User: The target is dihydropteroate synthase from an unclassified Candidatus Omnitrophota bacterium.

Target sequence: MRSGGLSGLKRQAFDLDLGGATLCLGRRTKLMGVLNVTPDSFSDGGLYLDTDAALRRALQMEEEGADILDIGGESSRPGARPVSVKEEIRRIRPVLKRLAKKIKIPISVDTYKYDVALAALDEGARIVNDIYALGFDRRMGKLIARYRAAVVLMHMRGNPETMQKNIPAQNVLKTIRDFLEKAAARARAAGIPPSRVILDPGFGFGKTAAQNLEILSHLDTFLELKQPLLVGLSRKSFIGDLLGRGVDARLTGSLAAAGVAIHRGAHLLRVHDVRAHRELCALTDAALDGEGTGK

Starting minibinder: MTPLERRLDGYARQIYALAERLRQPAPDPEAAGERLEVEFFEVVRQAMAYQTGWTDAMQEVYADAADDFNEALRKVL

Folding the sequences together gives this model.
């Protein structure tokens, strides 16, 4: 007898088109491993970027079960200063060149800058993770379409400074849904088909703690857009604020939030701790399916 | 003009001003260009905080300013 699924929430399955390769989404939760190629994250003992350490970490995340490697050369941490295109490319291109020969999972570039995306796509990246959802540079959409790459479209609203300006949100869920719908239409107008679009509600990007929790508890609202959902909950400050924990002590809270997100229909998780989240996904996916095969 | 439109116009003016600074002669044009590029990203980061509320026309106002800056930058770098 089949034990059938337990949940009233059933995420749709998708075949994500990566320009000659396909990544199946929805049958099991997929992991996007975060690789921040910055001096803050990888130092060779001096002031120089440690490319070998970045390469080793990338291969470790693949071994731990990452399904996508998301590479960025610019920190999005609060207070982090933007870097030039030249510097961002200098950080990521050497890692990308070496990974092209070694890694089997697809590579995503975390950038909103046209020339950085171009360089990464030339080196074999097949996903552009754009936190401004094609709004930063109007040339980005056509670039992505030309390379037959996929795009992540993320909702961003304000920053810590602008959130204090007390503009009443009528409905944060509706605001995000409407923004993502418009961003998806912009992607289509640029020539990116729906089969290459991923949506991200942007946890921690201009949302209060209460708003992040509301988005999490109603994440399934965004399934009506009929696109894969990517969520980035790992080590987010609202988790630390809720639990009284610094960034290095947020793993338990991150896993808890990720489990809720999977239950609510997330297809992809953007994570720092790949092995731990792989174990979470294995159990949570099995519980949602009610299959219990234990493979 | 709405407060959101007025705010966007302010950011667009800042971006156009950065493009004009790029067009001025400099002793080291590449170094000046790289510094001004970072200033541009700072301004855009502030502007993008309000992108959720932009109409299509407002998106075009921003994009025109960004294009002008990128055109000026291309001639320096």

Reply: All structures and effects discussed here are a model's predictions, plausible but untested by experiment.

User: Characterise the effect on binding of swapping the binder's E to M at position 42 and Y to F at position 50.

Reply: Unfavourable: predicted binding suffers. Both sit on the binder's second helix. M42 rests against the target's P82 as E42 does, and neither residue at 50 holds a lasting contact, so the contacts leave the decline unexplained. The starting design remains the current lead.

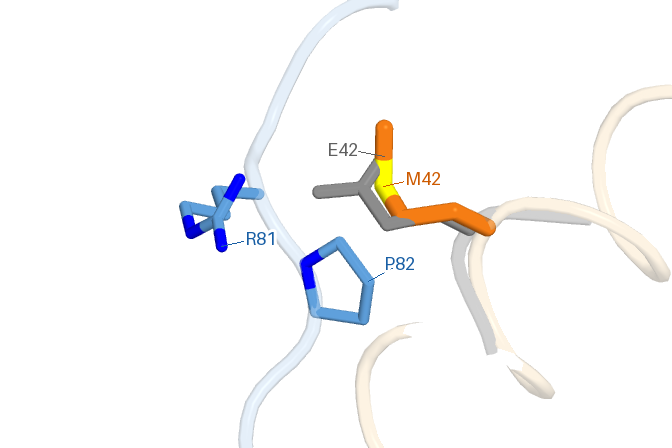
E to M at position 42 beside the target's R81 and P82, with the old side chain gray, the new one orange and target residues blue. These views use one predicted model apiece and draw its polar contacts as dashes; some don't hold up in repeat predictions, and the text doesn't count them.

User: Does F to M at position 41, with Y to M at position 62, help or hurt?

Reply: Neither, in the prediction, so the lead stays. M41 keeps the target's P82, K113 and F136 but gives up V83, S84 and V85. On the third helix, M62 loses tyrosine's packing and hydrogen bond with the target's F136. Those contacts appear dispensable here.

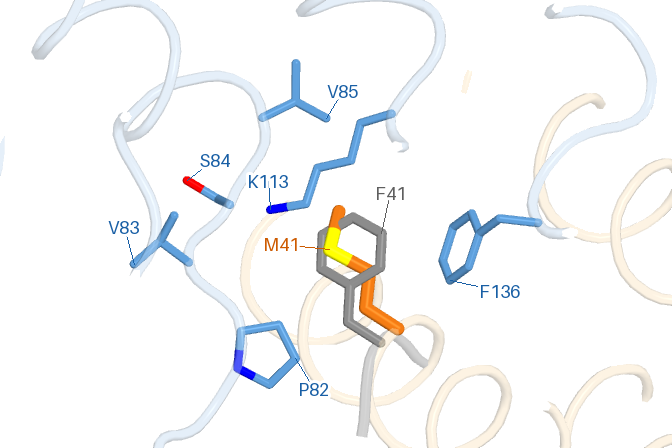
F to M at position 41, with the target's P82 to V85, K113 and F136.

User: Are V to I at position 38 and M to S at position 48 expected to increase affinity?

Reply: No; a large decrease is expected. I38 adds the target's V83 to its contact with S84. M48 lies across the target's Y132, G135 and F136, whereas the short, polar S48 reaches only Y132. The binder's Q51 also leaves the target's F179. Lost hydrophobic cover is the likely cause, though the swaps are not separated.

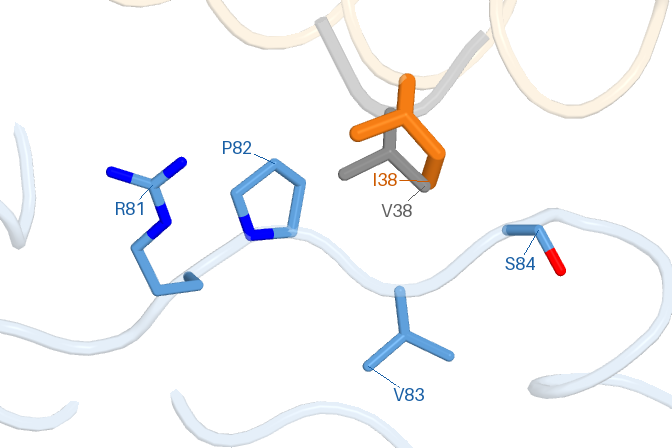
V to I at position 38, alongside the target's R81 to S84.

User: What is the effect of D to E at position 56 and D to N at position 67?

Reply: Unfavourable: modelled binding weakens. D67 forms a salt bridge with the target's R138, which neutral N67 only grazes. Position 56 loses just a faint contact with the target's K182, making the missing charge the more plausible explanation.

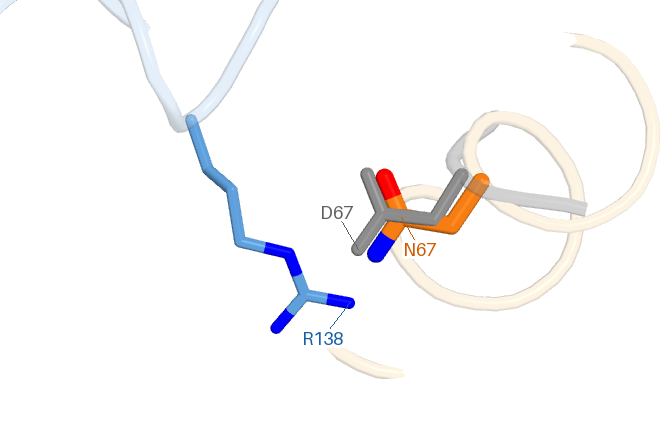
D to N at position 67, near the target's R138.

User: Do A to Q at position 49 and Y to F at position 62 help or hurt?

Reply: They are predicted to help, and this design becomes the current lead. Q49 stays against the target's G158, though without the backbone hydrogen bond in this model. F62 still leans on the target's F136, minus the hydroxyl's bond. Elsewhere, the binder's F41 gains the target's Y112, and its R45 bonds to the backbone of S75. The benefit may come from this reseating of the second helix.

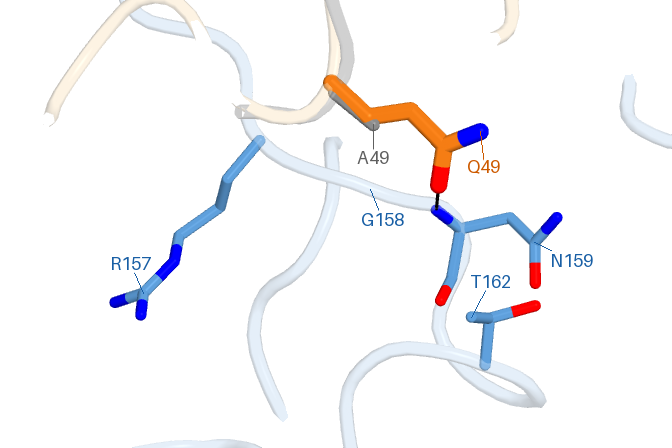
A to Q at position 49, with the target's R157, G158, N159 and T162.

User: Should F to L at position 41 and A to G at position 63 raise affinity?

Reply: No; a large drop is expected, and the model cannot place the binder reliably. In the lead, F41 nestles among the target's P82, V85, Y112, K113 and F136, while A63 just brushes R138. Leucine is smaller and glycine can destabilise a helix, but there are no trustworthy new contacts to test either idea.

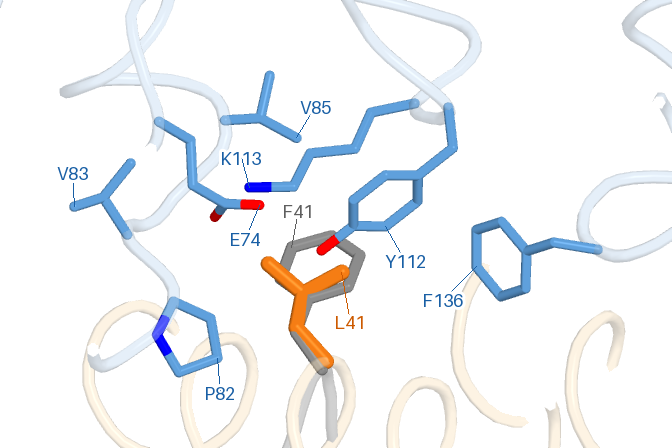
F to L at position 41, overlaid on the earlier design's pose, with the target's E74, P82, V83, V85, Y112, K113 and F136.

User: Characterise F to G at position 40 together with F to L at position 62.

Reply: Neutral: predicted binding is about the same, and the lead holds. Both positions lose the target's F136. The binder's R45 trades its bond to S75 for packing against the target's Y112, Y132 and F136, which may compensate.

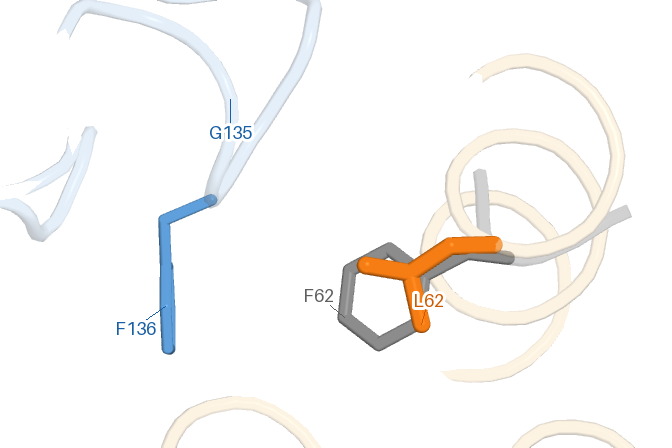
F to L at position 62, near the target's G135 and F136.

User: Do Q to T at position 49 and D to E at position 64 help or hurt?

Reply: They hurt badly, by prediction. T49 still meets the target's G158, but E64 loses aspartate's salt bridge to R138 despite having the same charge. The binder's F40, F41 and R45 also lose the target's F136, Y112 and E74, respectively. Threonine's branching may unsettle the helix, or glutamate may be too long for the bridge.

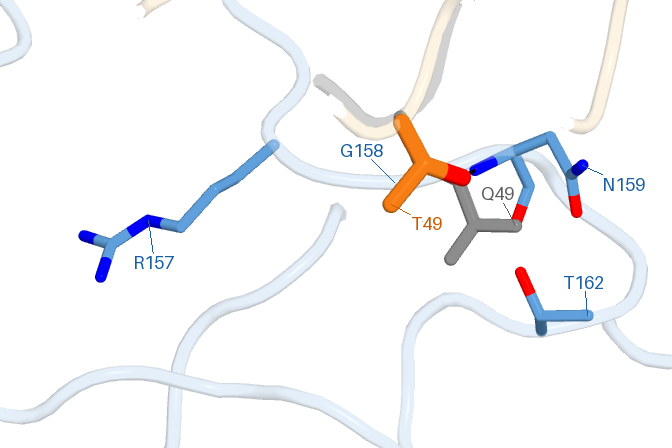
Q to T at position 49, with the target's R157, G158, N159 and T162.

User: Is higher affinity expected from Q to Y at position 59 and A to W at position 63?

Reply: Yes, an increase is expected, making this the current lead. Y59 replaces glutamine's hydrogen bond to the target's G135 backbone with packing against G135 and R186. Where alanine hardly reaches R138, W63 lies against R138 and R186 and hydrogen-bonds to the backbone at G135 and F136. Aromatic faces suit arginine's flat, charged end, which probably favours this pair.

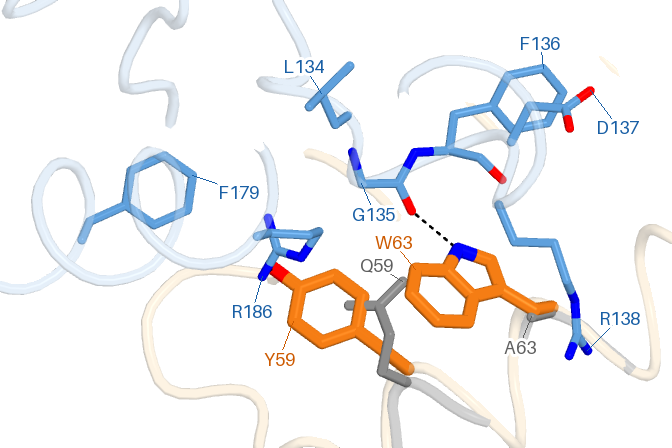
A to W at position 63 and Q to Y at position 59, with the target's L134 to R138, F179 and R186.

User: How do E to K at position 30 and E to N at position 60 affect binding?

Reply: Modelled binding is essentially unaltered, so neither is kept. K30 loses a slight contact with the target's K86, and the binder's E34 switches from S84 to a salt bridge with K86. N60 gives up the bridge to the target's R138, perhaps tolerably because the binder's D64 and D67 remain.

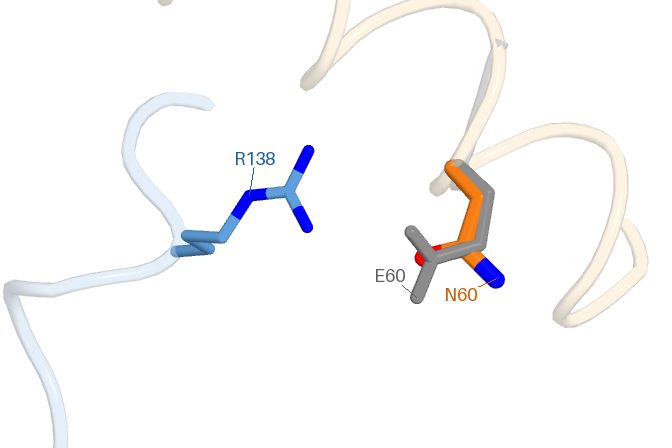
E to N at position 60, near the target's R138.

User: Does F to L at position 41 help or hurt when paired with F to Y at position 62?

Reply: Neither is predicted, and the lead is unchanged. L41 keeps the target's P82, K113 and F136 but loses V85 and Y112, while Y62 restores the hydrogen bond to F136's backbone. Leucine is therefore tolerable here. Its earlier collapse may reflect the accompanying glycine, or the absence of the binder's Y59 and W63.

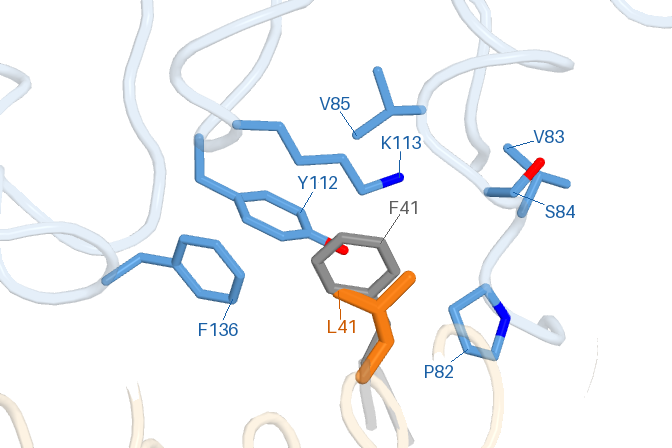
F to L at position 41, with the target's P82 to V85, Y112, K113 and F136.

User: Are Y to K at position 59 and D to E at position 67 expected to increase affinity?

Reply: No; a decrease is expected. E67 preserves the bridge to the target's R138. K59 replaces ring packing with a positive charge near the target's R186, and the binder's W63 loses R186 too. Repulsion and lost packing are the likely costs.

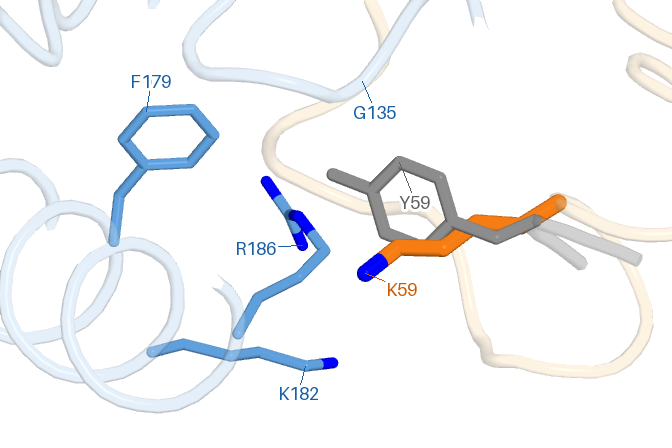
Y to K at position 59, with the target's G135, F179, K182 and R186.

User: Characterise R to A at position 7 with E to A at position 42.

Reply: Neutral in the model, so the lead stands. R7, on the first helix, only skims the target's Q164, and alanine loses that. A42 drops the salt bridge to the target's R81 and most contact with P82, suggesting that both are optional.

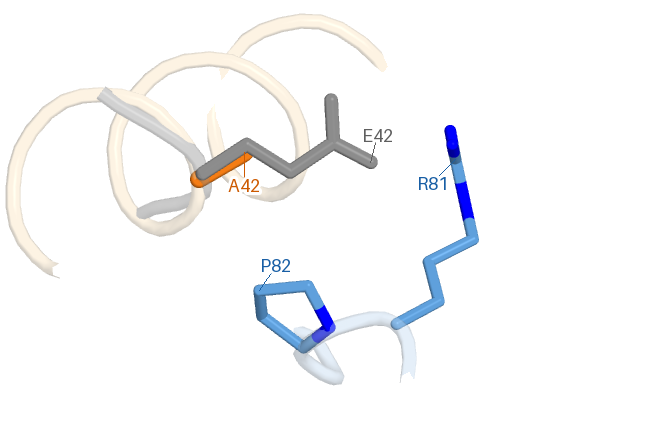
E to A at position 42, beside the target's R81 and P82.

User: Do E to R at position 34 and E to G at position 42 help or hurt?

Reply: They are predicted to hurt. R34 loses glutamate's hydrogen bond and packing with the target's S84, and the binder's E37 and V38 lose contacts along V83 to V85. G42 gives up what alanine does, so the cost may lie in the charge reversal near the target's K86 or in glycine loosening the helix.

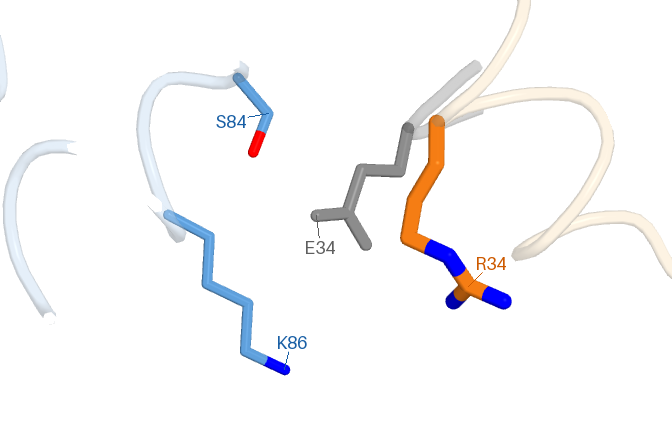
E to R at position 34, near the target's S84 and K86.

User: Should Q to P at position 51 and Y to H at position 59 increase affinity?

Reply: No; a large decrease is expected. In the binder's loop, P51 still touches the target's F179 but loses the hydrogen bond to Y132's backbone. The smaller H59 leaves the target's G135 and scarcely reaches R186, and the binder's M48 loses F136. Both swaps plausibly contribute.

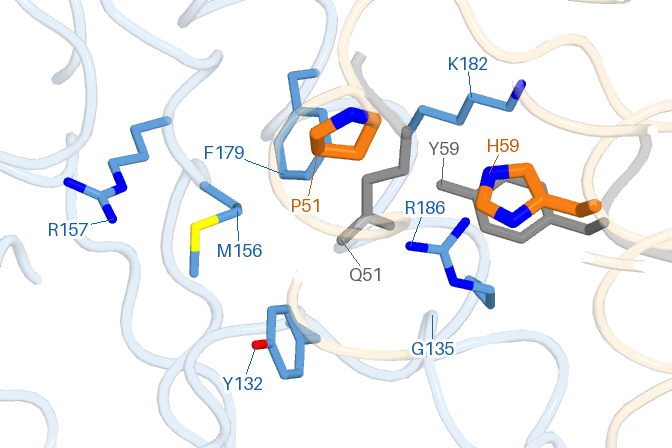
Q to P at position 51 and Y to H at position 59, with the target's Y132, G135, M156, R157, F179, K182 and R186.

User: What is the effect of F to Y at position 41 and E to Y at position 42?

Reply: Neutral: predicted binding changes little, and neither is kept. Y41 retains phenylalanine's partners except the target's V85. Y42 rests against the target's R81 and P82, possibly offsetting the lost salt bridge.

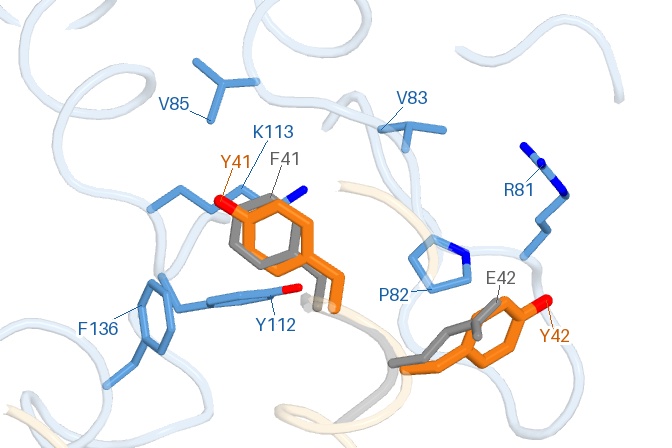
F to Y at position 41 and E to Y at position 42, with the target's R81, P82, V83, V85, Y112, K113 and F136.

User: Which design is best overall, and what does this target want?

Reply: The best carries Q49, Y59, F62 and W63, and is predicted to bind far better than the start, with a confidently modelled interface.

Final sequence: MTPLERRLDGYARQIYALAERLRQPAPDPEAAGERLEVEFFEVVRQAMQYQTGWTDAMYEVFWDAADDFNEALRKVL

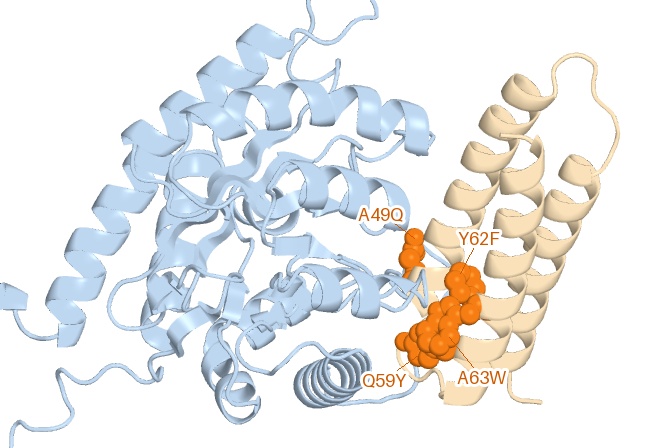
The final complex, with the target pale blue, the binder pale orange and the changed side chains as orange spheres.

The predictions favour hydrophobic cover around the target's F136: a long side chain such as methionine at binder position 48, and a bulky one at 41, where F, Y, M and L can all serve. They favour large aromatics at 59 and 63 against the target's G135, R138 and R186, and acids facing R138, particularly aspartate at 64 and either acid at 67. Hydrogen bonds from the binder's E34 to S84 and Q51 to Y132 appear worth keeping, as does glutamine at 49. Positions 7, 30, 40, 60 and 62 look more forgiving, and 42 accepts alanine or tyrosine.

The predictions disfavour designs with positive charges at 34 or 59, a small polar residue at 48, threonine at 49, proline at 51, histidine at 59, or glycine at 42 or 63. Because the swaps come in pairs, each of these preferences is an inference.